The starting design was an antibody Fv whose heavy and light chains sat together against helices and loops of a bacterial antibiotic biosynthesis monooxygenase.

Target sequence: MIARRWHGIVPRPKAEAYRQLMLDVAIPDYRSVPGNRGAWCLHRESEGMVHFEMLTFWDDLAAIEAFAGTPVDAAKYYEFDADFLIEKEPHVLHFEVSEAK

Starting design: VH: EVQLVQSGAEVKKPGSSVKVSCKASGGKNRFDRDSWVRQAPGQGLEWMGAIFTTFWFPNYAQKFQGRVTITADESTSTAYMELSSLRSEDTAVYYCARGDFTRRRAKYWGQGTLVTVSS VL: NFMLTQPHSVSESPGKTVTISCTRSSGEFDKRYRQWYQQRPGSAPTTVIYEYDKRSSGVPDRFSGSIDSSSNSASLTISGLKTEDEADYYCQSPGFLGPTYIFGGGTKLTVL

Structure prediction before any mutation:
Amino acid sequence: MIARRWHGIVPRPKAEAYRQLMLDVAIPDYRSVPGNRGAWCLHRESEGMVHFEMLTFWDDLAAIEAFAGTPVDAAKYYEFDADFLIEKEPHVLHFEVSEAK
Amino acid sequence: EVQLVQSGAEVKKPGSSVKVSCKASGGKNRFDRDSWVRQAPGQGLEWMGAIFTTFWFPNYAQKFQGRVTITADESTSTAYMELSSLRSEDTAVYYCARGDFTRRRAKYWGQGTLVTVSS
Amino acid sequence: NFMLTQPHSVSESPGKTVTISCTRSSGEFDKRYRQWYQQRPGSAPTTVIYEYDKRSSGVPDRFSGSIDSSSNSASLTISGLKTEDEADYYCQSPGFLGPTYIFGGGTKLTVL
Repeated sequence: MIARRWHGIVPRPKAEAYRQLMLDVAIPDYRSVPGNRGAWCLHRESEGMVHFEMLTFWDDLAAIEAFAGTPVDAAKYYEFDADFLIEKEPHVLHFEVSEAK
Repeated sequence: EVQLVQSGAEVKKPGSSVKVSCKASGGKNRFDRDSWVRQAPGQGLEWMGAIFTTFWFPNYAQKFQGRVTITADESTSTAYMELSSLRSEDTAVYYCARGDFTRRRAKYWGQGTLVTVSS
Repeated sequence: NFMLTQPHSVSESPGKTVTISCTRSSGEFDKRYRQWYQQRPGSAPTTVIYEYDKRSSGVPDRFSGSIDSSSNSASLTISGLKTEDEADYYCQSPGFLGPTYIFGGGTKLTVL
């Protein structure tokens, strides 16, 4: 199982609208992809900005490639992200997941 | 299906302002964004700014920052673009376009509003 | 931010195929959010392709969009050209930095 973490920064006045978009648009989109195992919207305020991290869990890299295309570590953006994010980071991080049993 | 109807053509003097309206008919969407694009005679399309009609915040192209104001009235499904300190270079057809980015819908375009700036 | 470069004009005969390119000048971005607009003479633009390859309602299937990551470009392809396809075509992409949307310079398609 692989975790994928996306990070973006939104000015505080736009953060609530962006949070709604992540919950109503992004998470359903992630969850609709075969091989997605979970999706969470993490957010924290820091110095007048809100940091969003979209944490998603996937069966394997093939499932992520079906979602994000190639190269697999390229970040995927919605058109509306241009209205919110201070800049678009080009890459995301992937992590191997170890579960405690 | 959405139809966009814009206000009529205007002739303005340099230094004045113009306010163009764009009324949507048809269904309302939570994530509608109303964008404004202009086209000078014989020229291409130029993005000016946009507003999310539900969330009430506008974004402006840097070129127009300080001269453009985009607003919306949800009760009438109407967006407005006001351009101040008009110059002859602002002579153009001004278009509104609307779309719901969350539904992967194609944008709809208004018919255009000719604004002529002449002395 | 970046520029989107299109050929100034293209021409082709009825029934043939034409491809209009839209090339980003710098940087990487999510290529899936490239849109194409058609503007016939004297008319408002209409959206023909949204996201890089989705046709708008009522757009014939002879219109198609694609991307080429190796050349950092998107393409609009029109097969089976008809005289009614004669128009200006614009590509658009969201900007990389700040709240902006960038148009290509436009391509005049002539059907001879």

All structures and binding outcomes here were computed predictions, not assay results. Numbering is sequential along each chain rather than by an antibody scheme. Binder residues are marked heavy or light, and unmarked residues belong to the target.

The heavy chain covered the helical stretch from K14 to V25 and reached across to F80 and F84. The light chain lay along K76 to Y78 and against E87 and K88. Both chains met the acidic pair E79 and D83. Each mutant was made from the best design so far, called the parent, and compared with it.

## Mutant 1

Predicted binding after light P94→H and G95→W was weaker. In the parent, light P94 rested against E79, while light G95 grazed A82 and K88. The mutant could not be placed reliably on the target, so its contacts were unknown. Proline and glycine both shape backbones, and bulky replacements may have distorted CDR-L3.

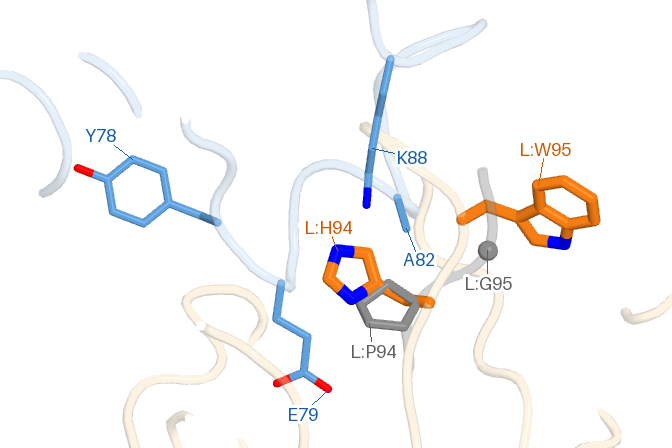
Light P94→H and G95→W overlaid on the parent's pose, with old side chains gray, new ones orange, and target Y78, E79, A82 and K88 blue. Each close-up shows one of several predicted models, with close polar atoms joined by dashes; the description keeps to bonds found in a majority of the models.

## Mutant 2

Heavy R33→T was predicted to make the binder stick less tightly. The arginine, in CDR-H1, had lain against D83 and formed a salt bridge with it. No dependable complex emerged, but threonine is short and uncharged, so loss of that pairing was the likely cause.

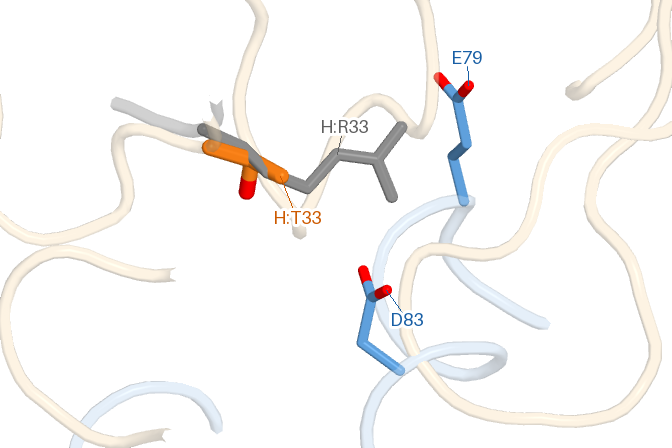
Heavy R33→T overlaid on the parent's pose, beside target E79 and D83.

## Mutant 3

With heavy T102→W, light D30→I and light Q35→N, computed binding went down. Heavy T102 had contacted V25, light D30 had brushed K76 and Y77, and light Q35 had hydrogen-bonded to E79. Tryptophan may have been too large, or asparagine too short, but the mutant's placement was uncertain and no mutation could be singled out.

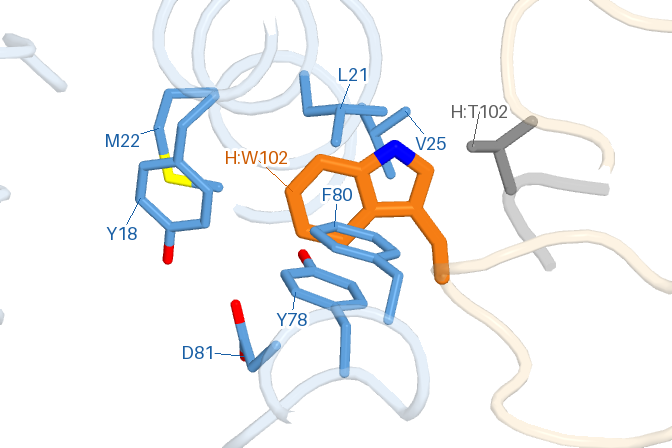
Heavy T102→W overlaid on the parent's pose, among target residues including L21, V25, Y78 and F80.

## Mutant 4

The modelled effect of heavy N59→K on binding was unfavorable. This CDR-H2 asparagine had hydrogen-bonded to K14 and to both the side chain and backbone of D83. An amide can donate and accept hydrogen bonds, whereas lysine only donates and would bring positive charge near K14. That mismatch was plausible, though no reliable structure confirmed it.

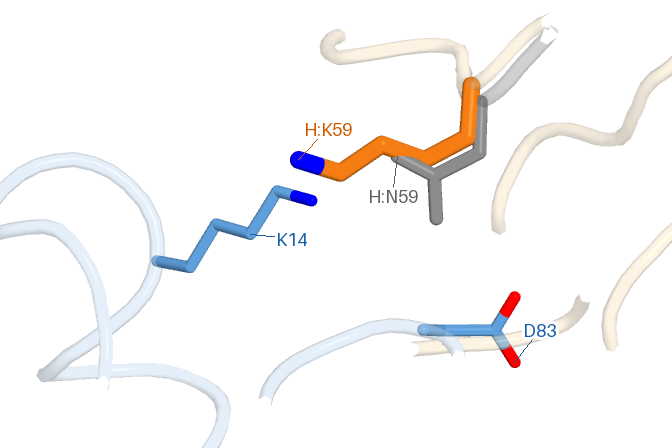
Heavy N59→K overlaid on the parent's pose, beside target K14 and D83.

## Mutant 5

Light D30→I, G95→E and Y101→I together worsened predicted binding, leaving the binder's position unresolved. The first two sites had made only glancing contact. Light Y101, however, had nestled against E79, A82 and D83, hydrogen-bonding to D83 and the E79 backbone. An isoleucine side chain cannot form such bonds, which may have contributed.

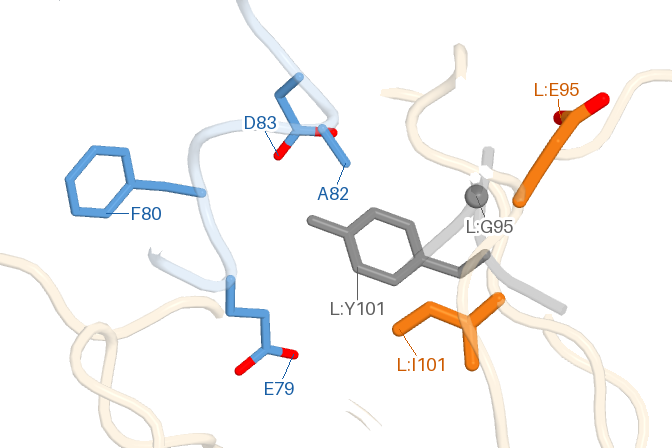
Light Y101→I and G95→E with target E79, F80, A82 and D83.

## Mutant 6

The pairing of heavy R30→Y and F57→Q was computed to be unfavorable for binding. Heavy R30 had supplied a hydrogen bond to Q20 and a salt bridge to D24, while heavy F57 had leaned on K14 and F84. The new contacts could not be established. Losing either the charge or the nonpolar surface could have been responsible.

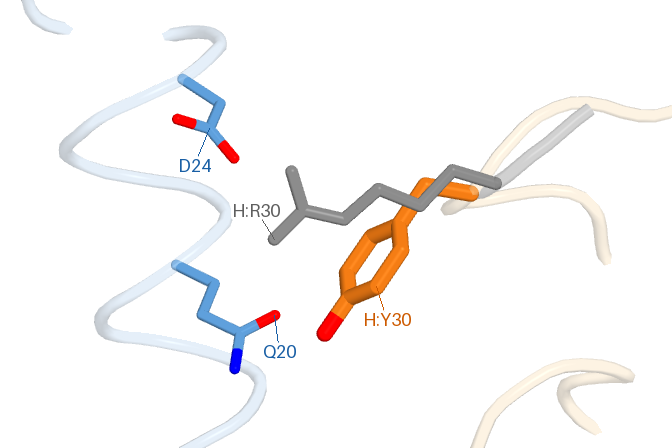
Heavy R30→Y overlaid on the parent's pose, beside target Q20 and D24.

## Mutant 7

Binding after heavy T102→Y, light G95→Q and light Y101→K was predicted to be weaker, with no trustworthy arrangement of the complex. Larger residues replaced the threonine beside V25 and the glycine near A82 and K88. Lysine might seem suited to acidic E79 and D83, but it probably could not reproduce the tyrosine's flat surface and hydrogen-bond geometry.

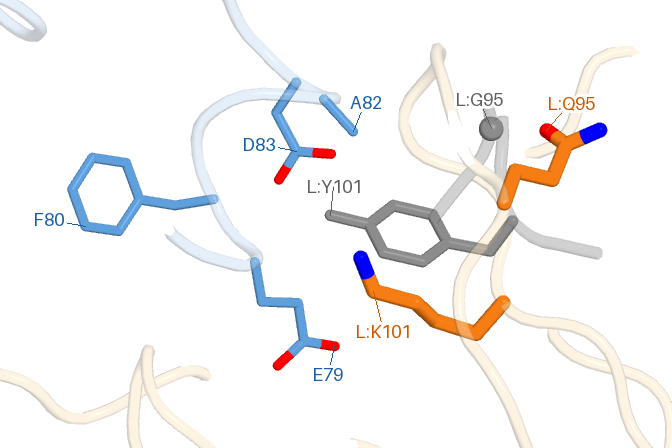
Light Y101→K and G95→Q with target E79, F80, A82 and D83.

## Mutant 8

Put simply, light Y33→R and G98→M loosened the binder's predicted grip. Light Y33 had lain along Y77, Y78 and E79 and hydrogen-bonded to the Y77 backbone, while light G98 had skimmed A82 and I86. The mutant's fit remained uncertain. Arginine may have replaced the ring poorly, or methionine may have crowded CDR-L3.

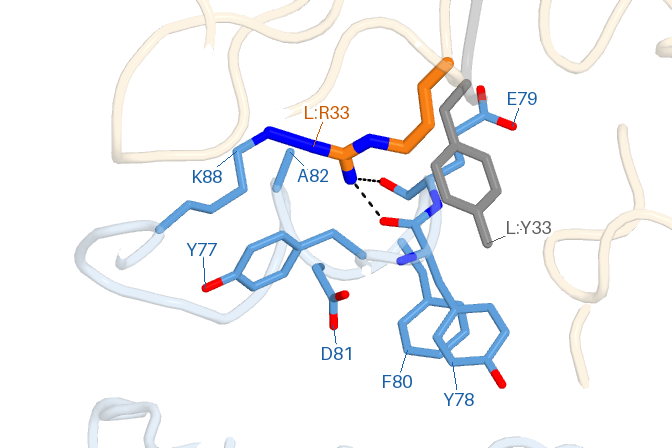
Light Y33→R among target residues including Y77, Y78 and E79.

## Mutant 9

With heavy K107→R, predicted binding went up. The lysine, in CDR-H3, had made no consistent contact with the target, whereas the arginine formed a salt bridge with E79. Since the charge was unchanged, the gain probably came from arginine's longer reach and its guanidinium group, which pairs well with a carboxylate. This mutant replaced the starting design as the parent.

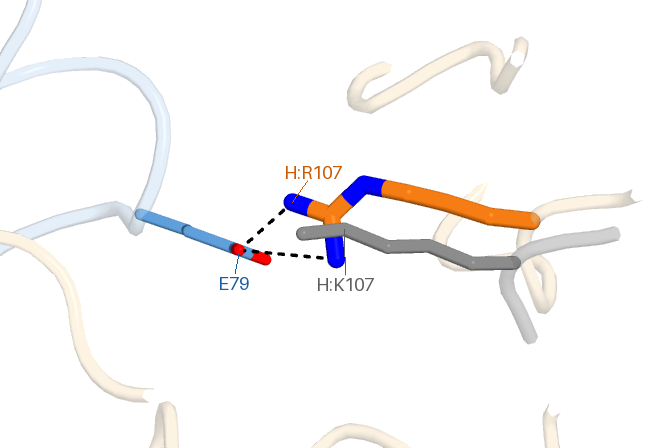
Heavy K107→R beside target E79.

## Mutant 10

The computed effect of heavy F57→I and F101→L on binding was strongly favorable. At heavy position 57, isoleucine kept the contact with K14 but gave up F84. At heavy position 101, leucine touched E79 as well as F80, where phenylalanine had met only F80.

Elsewhere, heavy T102 reached F80, and backbone-to-backbone hydrogen bonds joined light F96 to K88 and light G98 to I86. A smaller hydrophobic side chain may have let the Fv settle differently, although neither mutation was tested alone. Both were carried forward.

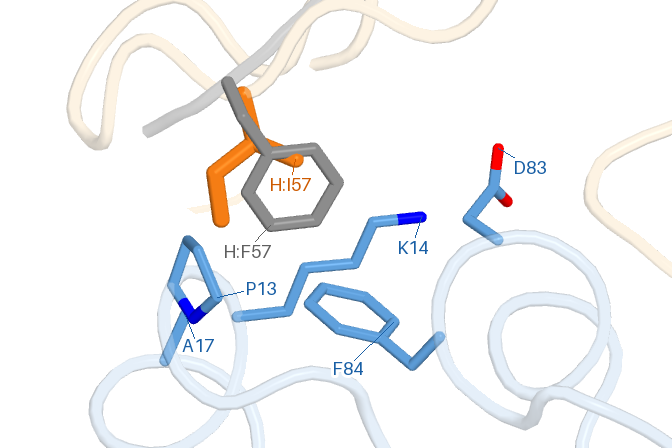
Heavy F57→I with target P13, K14, A17, D83 and F84.

## Mutant 11

Heavy R30→S, F31→V and N59→D greatly worsened modelled binding, and no credible complex was obtained. In the parent, heavy R30 bonded to Q20 and D24, heavy F31 covered Q20 and L21, and heavy N59 linked K14 to the D83 backbone. The shorter CDR-H1 residues probably lost their hold on the helix, and aspartate may have been repelled by D83.

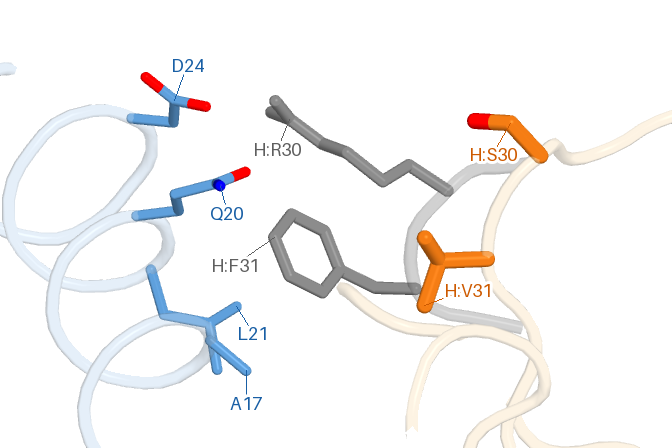
Heavy F31→V and R30→S overlaid on the parent's pose, near target A17, Q20, L21 and D24.

## Mutant 12

The combination of light F29→I, R32→Y and Q35→M was predicted to be unfavorable for binding. Light F29 had rested on K88 and P90, but isoleucine found no lasting contact. Light R32 had lain against the similarly charged K76 and hydrogen-bonded to the Y77 backbone, whereas tyrosine merely brushed A68. Light M35 only grazed E79, lacking the amide that had bonded to it.

Heavy F31 gained contact with D24, but the backbone bonds from light F96 and G98 disappeared, suggesting a general loosening of the light chain.

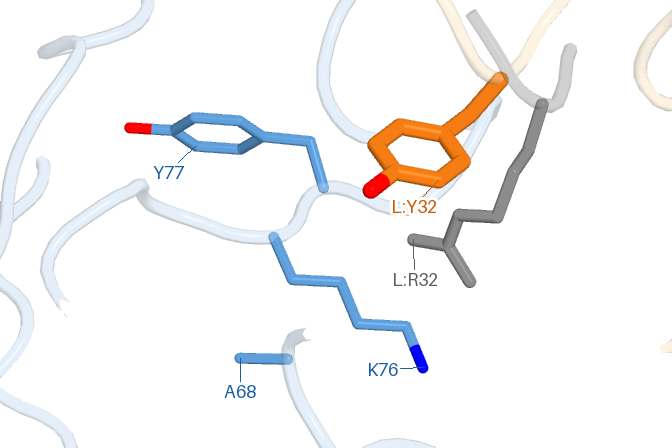
Light R32→Y with target A68, K76 and Y77.

## Mutant 13

Predicted binding after heavy G99→N, heavy L101→F and light R32→M was stronger. Heavy N99 hydrogen-bonded to E79, where glycine had made no regular contact. The restored heavy F101 touched E79 and F80, as leucine had. Light M32 lay against K88, giving up the arginine's bond to the Y77 backbone but removing a positive charge from beside K76.

Heavy F31 gained D24 and V25, heavy R33 shifted its packing from D83 to E79, and heavy T102 left V25 and F80. The new hydrogen bond and the relief of repulsion may both have helped, though their shares could not be separated. This mutant became the parent.

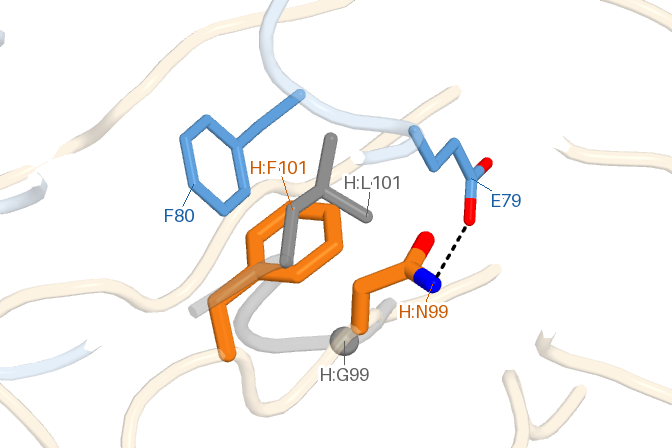
Heavy L101→F and G99→N beside target E79 and F80, with the previous parent overlaid on the new pose.

## Mutant 14

With light E28→L, the binder was expected to stick about as tightly as before. The CDR-L1 glutamate had rested on P90, which leucine only skimmed, and heavy R33 lost its packing against E79. The charge at light position 28 apparently mattered little. The parent was retained.

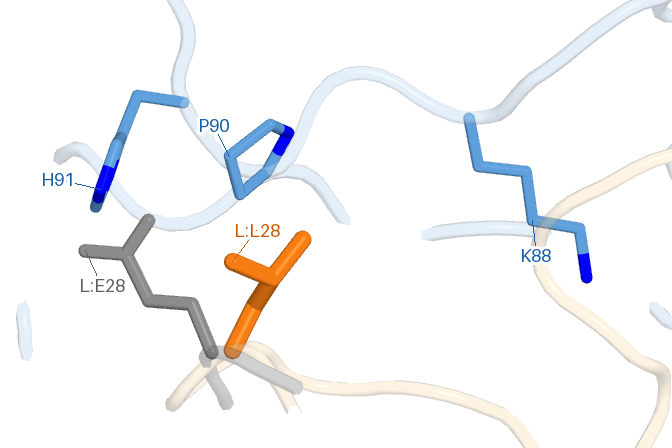
Light E28→L with target K88, P90 and H91.

## Mutant 15

After heavy F31→Y, computed binding stayed roughly level. Tyrosine kept the ring's contacts with Q20, L21 and D24, lost V25, and added hydrogen bonds to D24 and the Q20 backbone. Meanwhile, heavy R30 lost its salt bridge to D24. The gains and losses seemed to cancel, and the mutation was not kept.

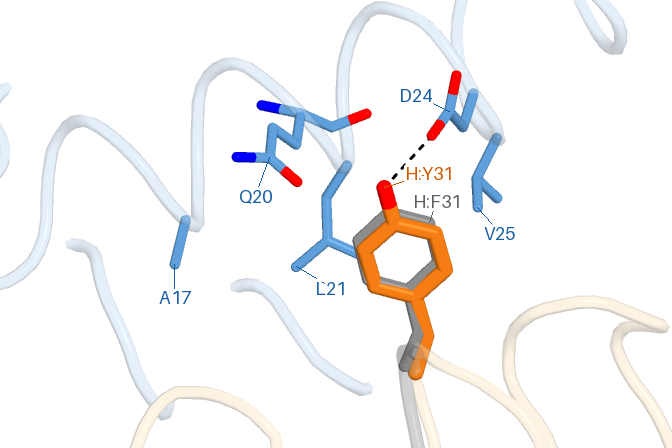
Heavy F31→Y with target A17, Q20, L21, D24 and V25.

## Mutant 16

The predicted effect of heavy F101→Y, heavy R104→N and light T100→Y on binding was unfavorable. Heavy Y101 kept F80, reached V25 and exchanged packing against E79 for a hydrogen bond, while heavy N99 lost its own bond to E79 and heavy R33 its packing there. Heavy N104 gave up the arginine's contact with V25 and salt bridge to D29. Light position 100 scarcely met A82 with either residue.

Heavy R105 took over the pairing with D29 and heavy F52 reached F80, but these gains apparently fell short of the losses.

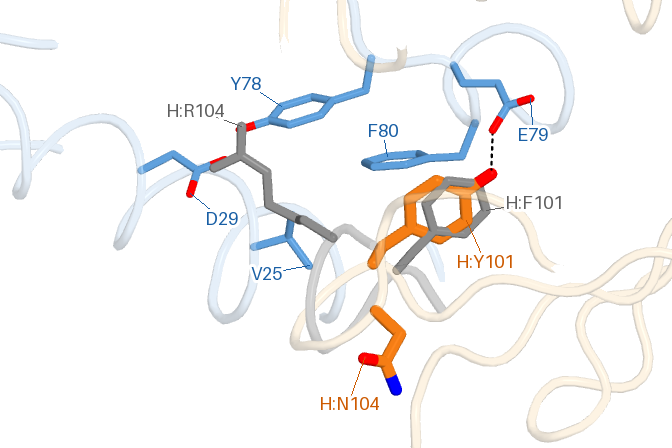
Heavy F101→Y and R104→N with target V25, D29, Y78, E79 and F80.

## Mutant 17

Heavy R33→N, heavy F55→E and light Y33→N sharply worsened predicted binding. In the parent, heavy R33 formed salt bridges with E79 and D83, heavy F55 covered A17 and Q20, and light Y33 lay against Y78 and E79. The mutant could not be positioned with confidence. Removing aromatic surface while making the binder more negative probably suited this acidic site poorly.

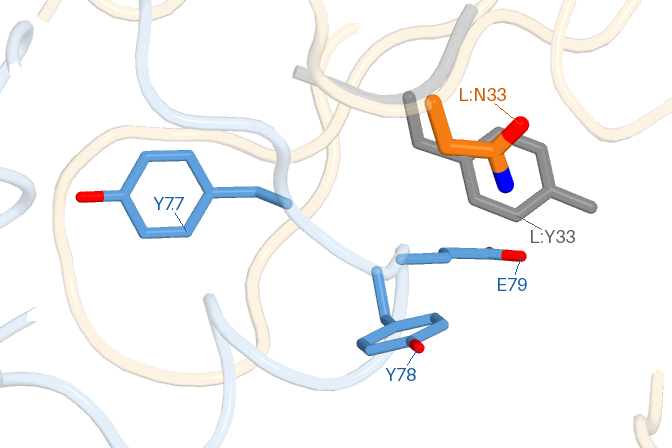
Light Y33→N overlaid on the parent's pose, beside target Y77, Y78 and E79.

## Mutant 18

Heavy F55→I was computed to be highly unfavorable for binding. The phenylalanine, in CDR-H2, had lain over A17 and Q20, and without it no reliable binding mode emerged. Isoleucine is also hydrophobic, so the ring's size and flatness probably mattered, perhaps for covering the space above the small A17.

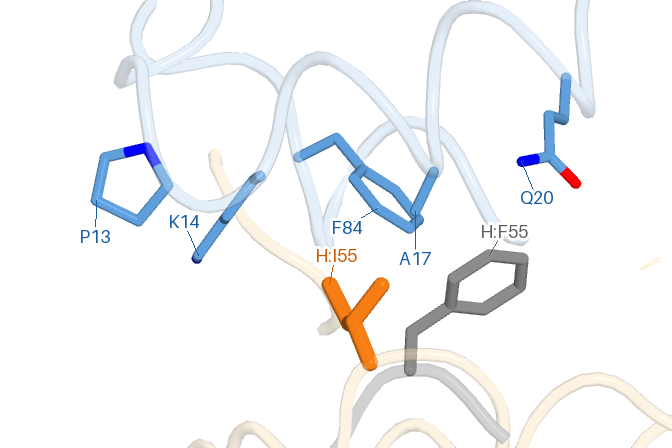
Heavy F55→I overlaid on the parent's pose, near target P13, K14, A17, Q20 and F84.

## The final design and the target's preferences

Mutant 13 was the best overall, with a confidently modelled interface and far better predicted binding than the start. It carried heavy F57→I, heavy G99→N, heavy K107→R and light R32→M, heavy position 101 having returned to phenylalanine.

Final design: VH: EVQLVQSGAEVKKPGSSVKVSCKASGGKNRFDRDSWVRQAPGQGLEWMGAIFTTFWIPNYAQKFQGRVTITADESTSTAYMELSSLRSEDTAVYYCARNDFTRRRARYWGQGTLVTVSS VL: NFMLTQPHSVSESPGKTVTISCTRSSGEFDKMYRQWYQQRPGSAPTTVIYEYDKRSSGVPDRFSGSIDSSSNSASLTISGLKTEDEADYYCQSPGFLGPTYIFGGGTKLTVL

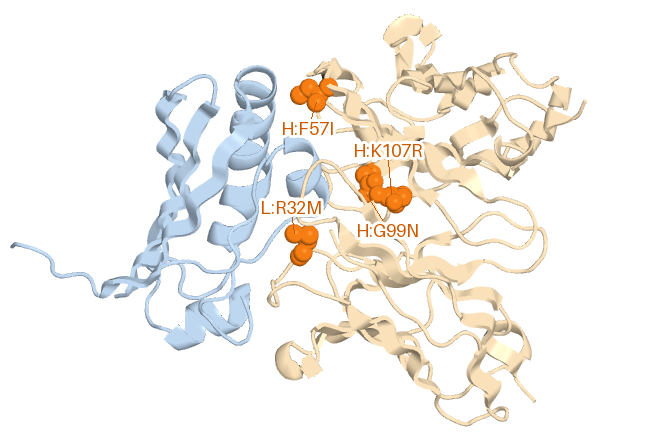
The whole final complex, with the target pale blue, the binder pale orange, and side chains that differ from the start as orange spheres.

The predictions favored surrounding E79 and D83 with positive charges and well-placed hydrogen bonds. Single mutations supported arginine at heavy positions 33 and 107 and asparagine at heavy 59. Combined mutations pointed, less directly, to heavy N99, light Q35 and light Y101 around the same acids, and to heavy R30 and R104 opposite D24 and D29.

For packing, they favored phenylalanine at heavy 55 and accepted phenylalanine or tyrosine at heavy 31. The best designs had isoleucine at heavy 57, phenylalanine or leucine at heavy 101 against F80, and tyrosine at light 33 against Y78. The final one added an uncharged methionine at light 32.

The predictions argued against lysine at heavy 59, near K14, and against giving up the ring of heavy F55 or the charge of heavy R33. Larger residues at heavy 102 or light 95 appeared only in combinations predicted to bind more weakly. Extra hydrogen bonds brought no predicted gain when a neighboring residue lost its own bond to the same target side chain.